# Shaping a nanobody against a bacterial acyltransferase

The target, a bacterial acyltransferase or one domain of it: MNLRSTARSNPLGPNHPVIISTRRAGARLTIGDDFGMTGGSLVCDERISIGDRVWVGANTVIADTDFHPLQPQQRKAAPLDAKTAPIAIADDVFIGMDALILKGVSIGAGAVIGAGSVLRRDVPAGAIVAGNPAVVVGELTD

The starting binder, a 114-residue nanobody: QVQLVESGGGLVQVGGSLRLSCVVSGSFFSDKPIGWYRQAPGKRREMVADILTPTGIDYAGSVKGRFTISRDNAKKTSYLQMNNVKPEDTGVYYCRLNTADDYWGQGTQVTVSS

The predicted pose of the binder on its target:
């Protein structure tokens, strides 16, 4: 695991030290071998599974929670009772800088997530995605 | 539309075995994350086992070594093999398709009797 938290650890400079949070009882974060991340945040309230050789660009946020209920009345009554859904990131995934990986997203092996992307949907193995919302813009070829 | 239907629940004696099935229809099933959850009366729903990546299988500590999750992509079905069951395994068991759209089944009751 390679967590880069200083301004000199990456030419883009982290926005803050890497933050890894498991905020609820029973939250499970698993990370495989050769993981790399520069700044950014992992917020795990339920389940995040990260495979081997996953590299995360500067200042990306991965969160399996809405943080708060979306409906105003629910947020009033129980502001911390947010919906969660597991995130799965398979082996050999590359995630560009300043991405947002939202709850419930499954990223297939070898996929490439373009910088600045917002992932609200699953990404097929080997796909290249970009945008907000992220859409498939290509696939890896040799 | 996506539907998840659990089956195989029922009464089982302590130490016995039971196999639960979850058939998924209306969705692309292969390689999608799938999980099993349970809820005992008066308790929160808890994860029991999941398959979130092709090689990523995880179990709650309370069932590790006793339960086995599997999937058959051709039948669009996930199985939960429950061995050496204990009274604390009593509850409603749900399958969940752990994708961005987040689908749940209606649940199947498992009751462990002495």
């Amino acid at each position: 695991m390679n967590l880069r938290s200083t301004a000199r650890s990456n030419p883009l400079g982290p926005n803050h030290p890497v933050i890894i949070s498991t905020r609820r009882a029973g939250a499970r974060l698993t990370i495989g071998d050769d993981f790399g991340m520069t700044g950014g945040s992992l917020v795990c309230d339920e389940r995040i599974s990260i495979g081997d050789r996953v590299w995360v660009g500067a200042n990306t946020v991965i969160a399996d929670t809405d943080f708060h209920p979306l409906q105003p009345q629910q947020r009033k009554a129980a502001p911390l009772d947010a919906k969660t859904a597991p995130i799965a990131i398979a082996d050999d995934v590359f995630i560009g800088m300043d991405a947002l990986i939202l709850k419930g997203v499954s990223i297939g092996a070898g996929a490439v997530i373009g910088a600045g992307s917002v992932l609200r949907r699953d990404v097929p193995a080997g796909a290249i995605v970009a945008g907000n919302p992220a859409v498939v813009v290509g696939e890896l070829t040799d | 539309q996506v539907q998840l239907v659990e089956s195989g629940g029922g009464l089982v004696q302590v130490g016995g075995s039971l196999r639960l099935s979850c058939v998924v229809s209306g969705s692309f099933f292969s390689d999608k994350p799938i999980g099993w959850y349970r809820q005992a009366p008066g308790k929160r729903r808890e994860m029991v086992a999941d398959i979130l990546t092709p090689t990523g299988i995880d179990y709650a500590g309370s069932v590790k070594g006793r339960f086995t999750i599997s999937r058959d992509n051709a039948k669009k079905t996930s199985y939960l093999q429950m061995n050496n069951v204990k009274p604390e395994d009593t509850g409603v068991y749900y399958c969940r398709l752990n994708t961005a759209d987040d689908y749940w089944g209606q649940g199947t009751q498992v009751t462990v009797s002495s």

The site spans strands and loops of the target, where charged Arg28, Glu46, Arg47 and Arg121 lie among the uncharged Ser49, Pro86, Gly104 and Ser106. The nanobody meets it with its three binding loops, CDR1 to CDR3, and part of its framework. Its residues are numbered sequentially, not by an antibody scheme.

All structures and binding outcomes here are computed, not measured. Each round mutates the best design so far, called the baseline.

## 1. What happens with Pro33 to Thr and Leu52 to Gln?

The variant is a poorer predicted binder. In the baseline, CDR1's Pro33 rests on target Ser106, and CDR2's Leu52 lies against target Arg47 and Ser49. More polar side chains may suit this packing less, but the variant has no reliable pose to inspect.

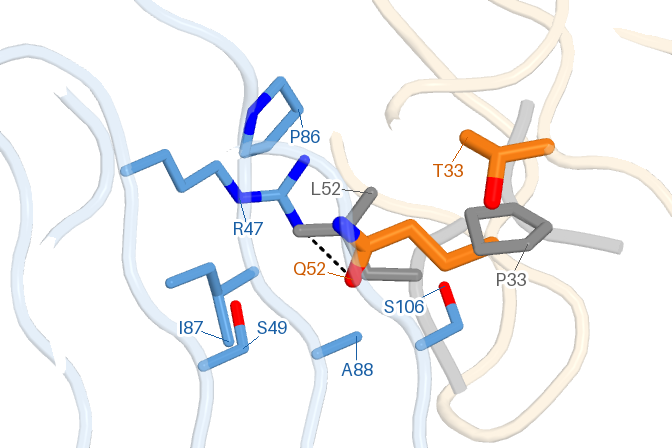
Leu52 to Gln and Pro33 to Thr near target Arg47, Ser49 and Ser106, with old side chains gray, new ones orange and target residues blue. Only one of the repeated predictions is pictured each time, with dashes for its possible hydrogen bonds; only those that persist from model to model count as bonds in the text.

## 2. How do Leu52 to Asp and Thr99 to Asn fare?

They come out behind in the prediction, and the binding position is uncertain. CDR3's Thr99 only grazes target Gly104 and Asp122 in the baseline. Asp52 might seem a natural partner for target Arg47, but both rounds hint that leucine's hydrophobic bulk fits better, though neither tests it alone.

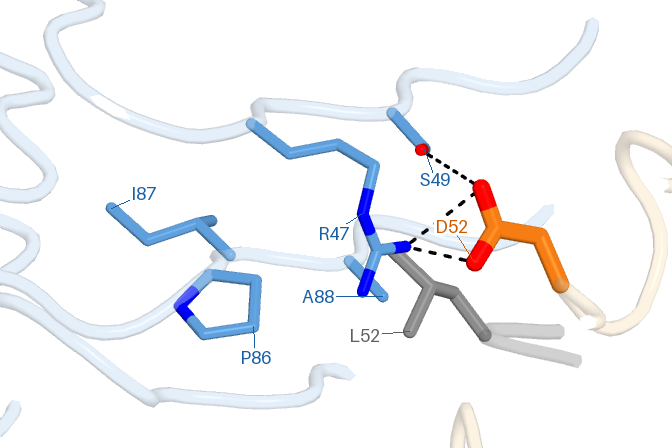
Leu52 to Asp beside target Arg47, Ser49 and Ala88.

## 3. What do Gly56 to Arg and Asn98 to Tyr do?

The modelled interface improves greatly, and this becomes the baseline. Gly56 in CDR2 has no lasting contact, whereas arginine reaches target Gly51 and forms a salt bridge with target Asp52. In CDR3, Tyr98 keeps asparagine's packing on target Pro86 and adds a backbone hydrogen bond to target Ser106.

Nearby, binder Tyr37, Met47 and Leu52 gain packing on target Glu46, Arg47 and Ala88, respectively, while Pro33 leaves target Ser106 and Leu52 leaves target Arg47. Either mutation, or both, could explain the gain.

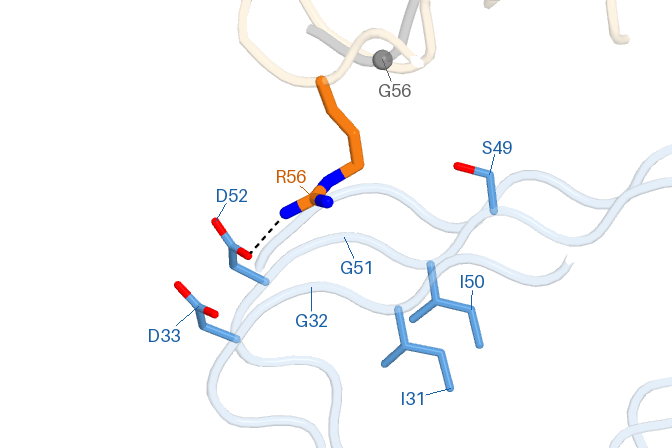
Gly56 to Arg beside target Gly51 and Asp52.

## 4. What is the effect of Asp50 to Gly?

This design is far inferior by the score and has no dependable pose. CDR2's Asp50 forms a salt bridge with target Arg47, which glycine cannot do. With nothing else changed, that charge pair is likely an anchor.

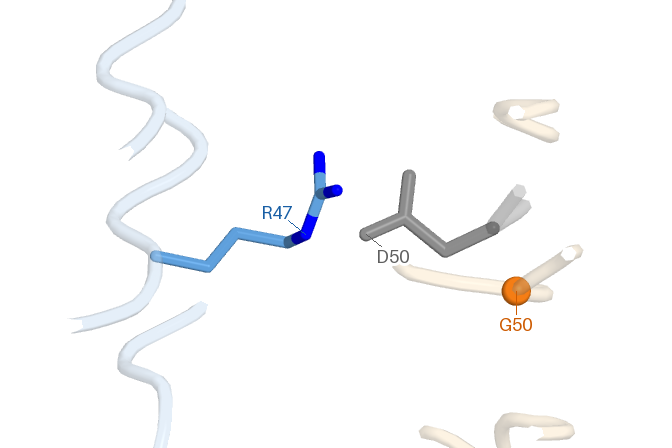
Asp50 to Gly beside target Arg47.

## 5. What about Asp50 to Trp with Thr99 to His?

The pair falls far behind in the prediction, leaving the nanobody's placement unclear. Tryptophan could stack against target Arg47 but cannot balance its charge. Histidine replaces a threonine that only brushes target Gly104, Ser106 and Asp122, so its share is unknown.

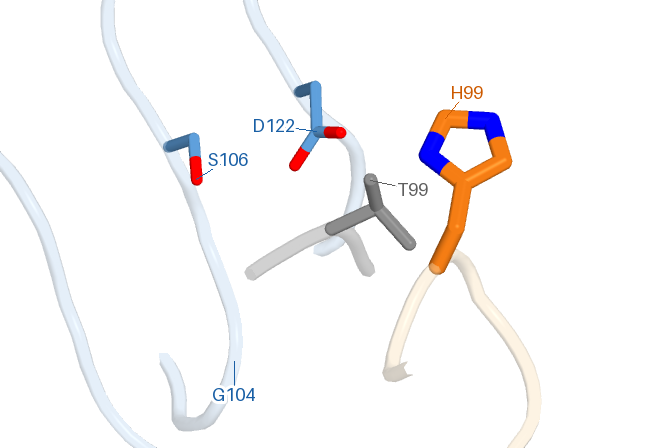
Thr99 to His near target Gly104, Ser106 and Asp122.

## 6. How does Asp50 to Met with Thr99 to Ile compare?

It is a much poorer predicted binder, again without a settled pose. Methionine is flexible but uncharged, and isoleucine removes the hydroxyl near target Asp122. Losing the salt bridge to target Arg47 may be explanation enough.

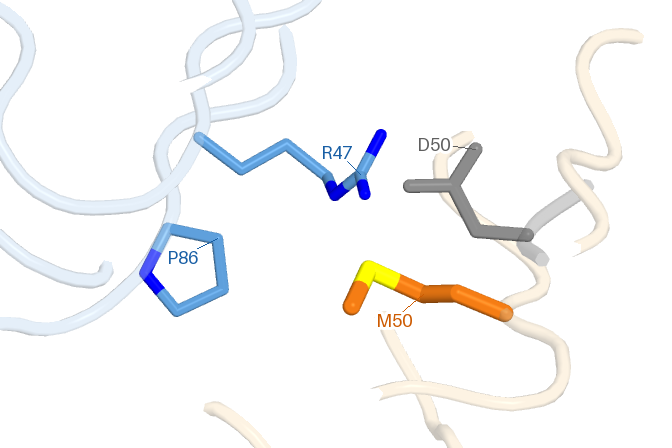
Asp50 to Met near target Arg47 and Pro86.

## 7. What follows from Phe29 to Pro, Tyr98 to Leu and Thr99 to Ser?

The modelled interface deteriorates. Leu98 still packs on target Pro86, but the backbone hydrogen bond to target Ser106 disappears, perhaps because the loop sits differently without the ring. CDR1's position 29 has no steady contact either way, and Ser99 stays marginal. Binder Tyr37 and Met47 lose packing on target Glu46 and Arg28, while Pro33 and Thr53 gain some on target Ser106 and Ala90.

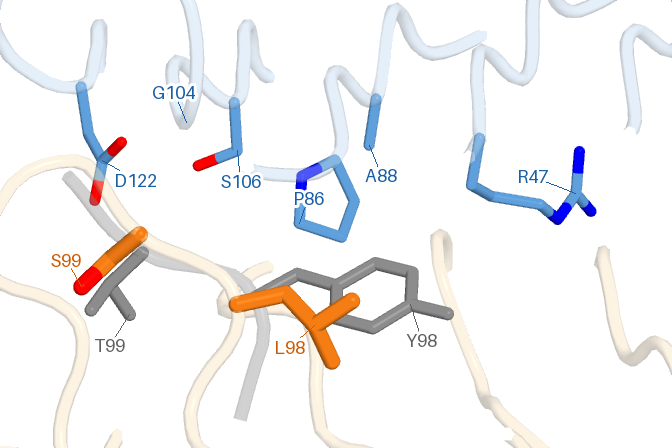
Tyr98 to Leu and Thr99 to Ser near target Pro86, Gly104 and Ser106.

## 8. Where do Asp50 to Asn, Tyr59 to Val and Tyr98 to Phe lead?

The result is far inferior by the score, with no trustworthy pose. Asparagine keeps aspartate's shape without its charge, making the bridge to target Arg47 the main suspect. Tyr59 in CDR2 and Tyr98 bond to target Arg28 and Ser106 through backbone atoms, so the effect of changing their side chains is harder to judge.

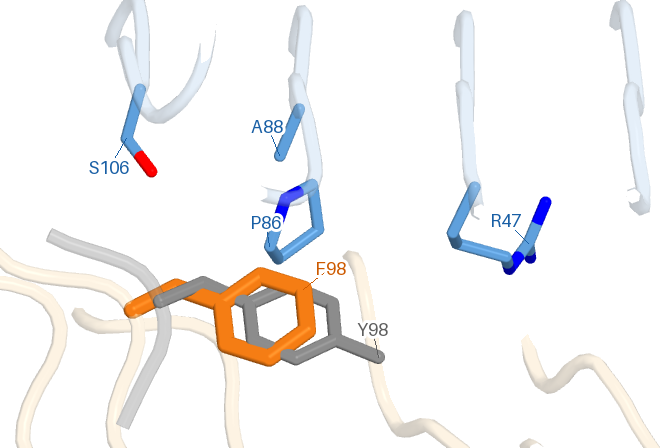
Tyr98 to Phe, laid onto the baseline's pose, near target Pro86, Ala88 and Ser106.

## 9. What comes of Tyr98 to Ser and Asp102 to Trp?

The prediction puts this variant far behind and cannot place it firmly. Serine offers much less surface than tyrosine to cover target Pro86. Tryptophan adds bulk where CDR3's Asp102 just skims target Ala85. Lost packing, crowding or both could be responsible.

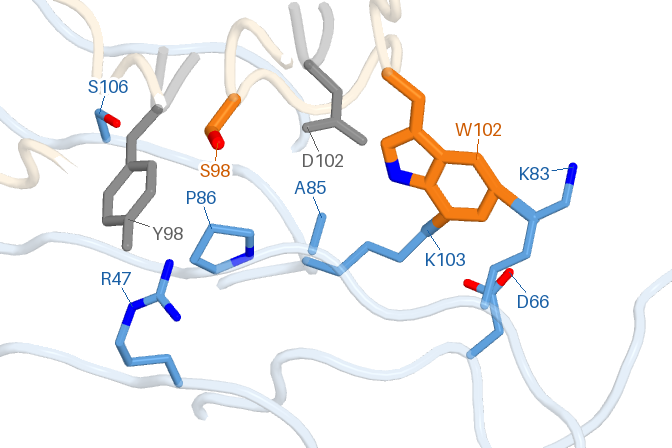
Tyr98 to Ser and Asp102 to Trp near target Ala85, Pro86 and Ser106.

## 10. How do Lys32 to Arg and Asp50 to Asn work together?

They make a much poorer predicted binder whose pose is unresolved. CDR1's Lys32 forms a salt bridge with target Asp122, which arginine could in principle preserve. Suspicion therefore falls on the missing negative charge opposite target Arg47.

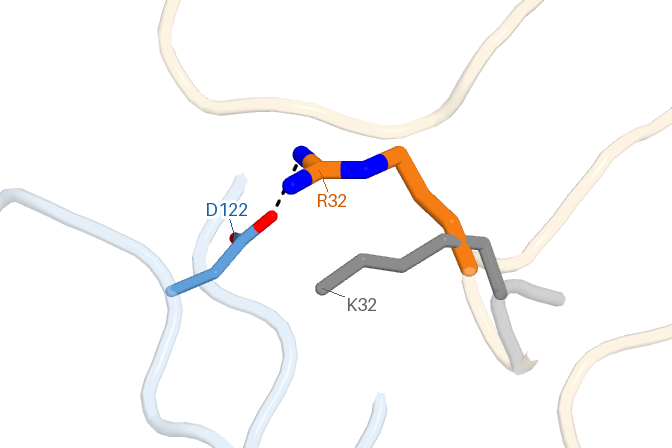
Lys32 to Arg beside target Asp122.

## 11. What does Asp58 to Glu change?

The design is inferior by the score. CDR2's Asp58 bridges both target Arg28 and Arg47, while glutamate holds only Arg28. The charge is identical, so the extra methylene probably carries the carboxylate out of the spot that serves both arginines.

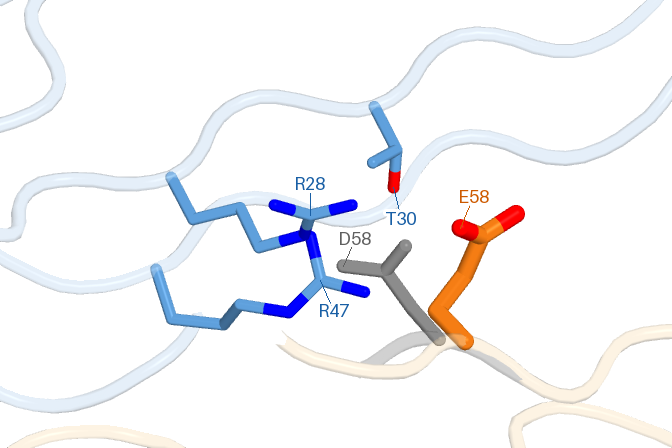
Asp58 to Glu among target Arg28, Thr30 and Arg47.

## 12. What results from Asp50 to Tyr and Arg56 to Glu?

The modelled interface deteriorates sharply, and no clear pose emerges. Tyrosine cannot replace the salt bridge to target Arg47. Glutamate puts negative charge where arginine pairs with target Asp52, plausibly turning attraction into repulsion.

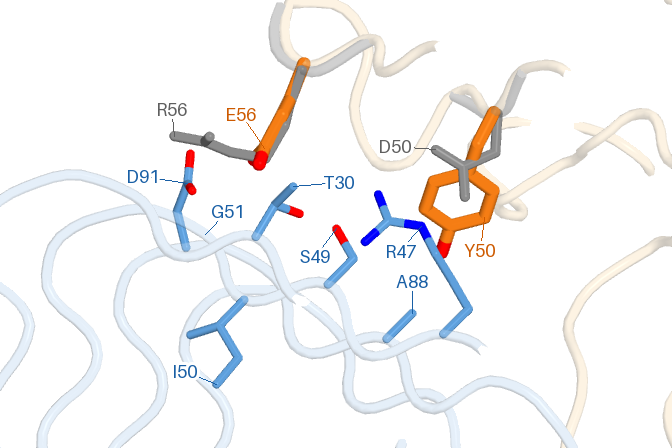
Arg56 to Glu and Asp50 to Tyr, laid onto the baseline's pose, near target Arg47, Gly51 and Asp91.

## 13. How do Asp58 to Asn, Arg96 to Thr and Tyr98 to Phe turn out?

They come out far behind in the prediction, with the pose in doubt. Asn58 lacks the charge that pairs with target Arg28 and Arg47. CDR3's Arg96 bridges target Glu46 and packs on Pro86, a reach threonine lacks, and Phe98 drops a hydroxyl. This round cannot separate the three.

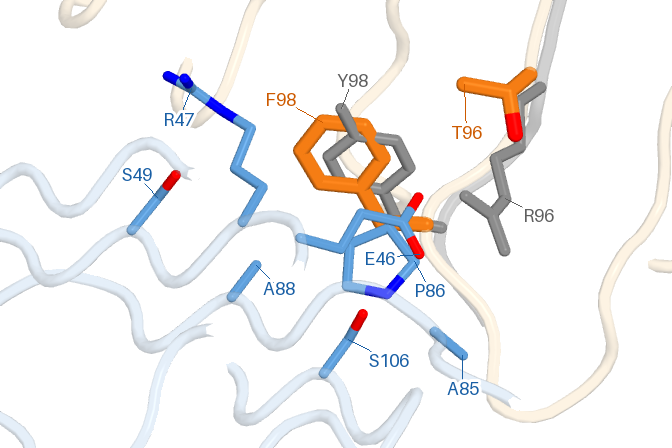
Tyr98 to Phe and Arg96 to Thr near target Glu46, Pro86 and Ser106.

## 14. What happens with Asp102 to Gly?

The variant is a better predicted binder and becomes the baseline. Aspartate's faint touch on target Ala85 goes, and glycine makes no steady contact. Binder Asp58 and Arg96 gain packing on target Arg28 and Ala85, while Lys32 loses its bridge to target Asp122. Glycine may let CDR3 settle more comfortably, but the contacts do not establish why.

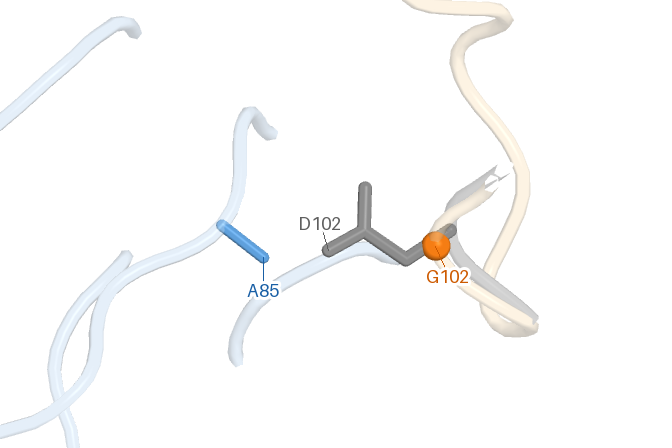
Asp102 to Gly beside target Ala85.

## 15. What about Pro33 to Ser, Asp58 to Glu and Asp101 to Gln?

The modelled interface deteriorates badly. Glu58 packs on target Thr30 and bridges neither arginine. Binder Arg56 trades its bridge to target Asp52 for hydrogen bonds to target Ser49 and Ile50, and Arg44 loses its bridge to target Asp81, although Lys32 regains target Asp122. Ser33, like the proline, only grazes the target, and Gln101 adds just a light touch on target Arg121. The broken charge pairs are the likeliest cause.

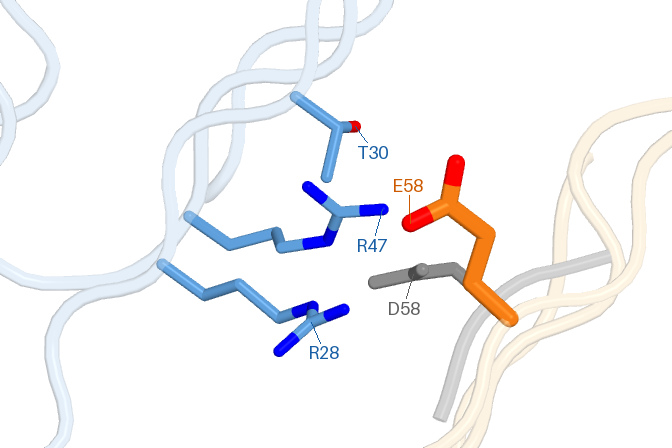
Asp58 to Glu among target Arg28, Thr30 and Arg47.

## 16. What do Phe29 to Ser, Asp31 to Asn and Arg96 to Thr bring?

The design is far superior by the score and becomes the baseline. Neither CDR1 position has a steady contact before or after. Thr96 gives up arginine's salt bridge to target Glu46 and its packing on Ala85 and Pro86. Binder Tyr37 loses its hydrogen bond to target Glu46 but gains packing on Arg47 and Pro86, and Lys32 again bridges target Asp122.

The smaller residue may make room for Tyr37, though no mutation can take sole credit. Since Thr96 is tolerated here, round 13's loss more likely comes from its other mutations.

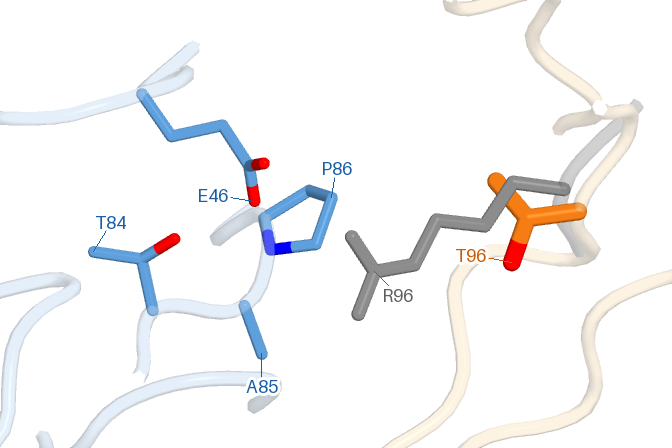
Arg96 to Thr near target Glu46, Ala85 and Pro86.

## Which design ranks highest?

Round 16 gives the best design: QVQLVESGGGLVQVGGSLRLSCVVSGSFSSNKPIGWYRQAPGKRREMVADILTPTRIDYAGSVKGRFTISRDNAKKTSYLQMNNVKPEDTGVYYCTLYTADGYWGQGTQVTVSS

It carries Phe29 to Ser, Asp31 to Asn, Gly56 to Arg, Arg96 to Thr, Asn98 to Tyr and Asp102 to Gly. It is a far better predicted binder than the start, with a confidently modelled interface.

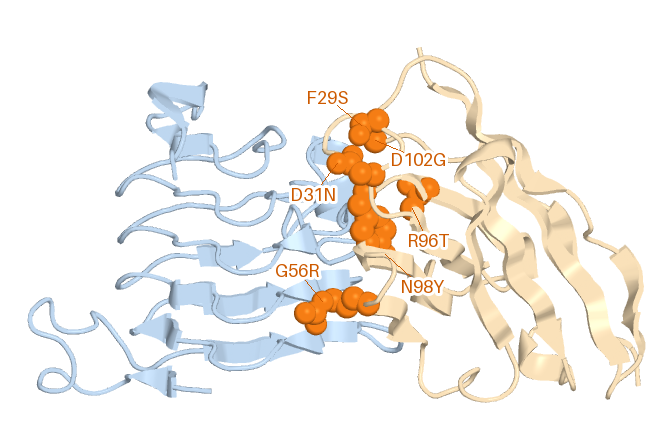
The final complex, target pale blue and binder pale orange, with side chains that differ from the start as orange spheres.

## What does this target want from a binder?

The predictions most clearly favor two short acidic side chains in CDR2: Asp50 facing target Arg47, and Asp58 between target Arg28 and Arg47. Positive residues complement the target's acids, with Arg56 bridging Asp52 and Asp91, Lys32 bridging Asp122, and framework Arg44 and Arg45 bridging Asp81 and Glu46.

Target Pro86 is covered by the binder's aromatic Tyr37, Tyr98 and Trp104, while hydrophobic Leu52 rests on target Ser49. Backbone hydrogen bonds tie binder Tyr59, Tyr98 and Ala100 to target Arg28, Ser106 and Gly104. Glycine is favored over aspartate at binder position 102, and position 96 needs no salt bridge.

The predictions argue against removing the charge at binder position 50 or lengthening Asp58. On weaker evidence from combined mutations, they also disfavor a polar residue at 52, an acid at 56, a neutral residue at 58, a smaller side chain at 98 and bulk at 102.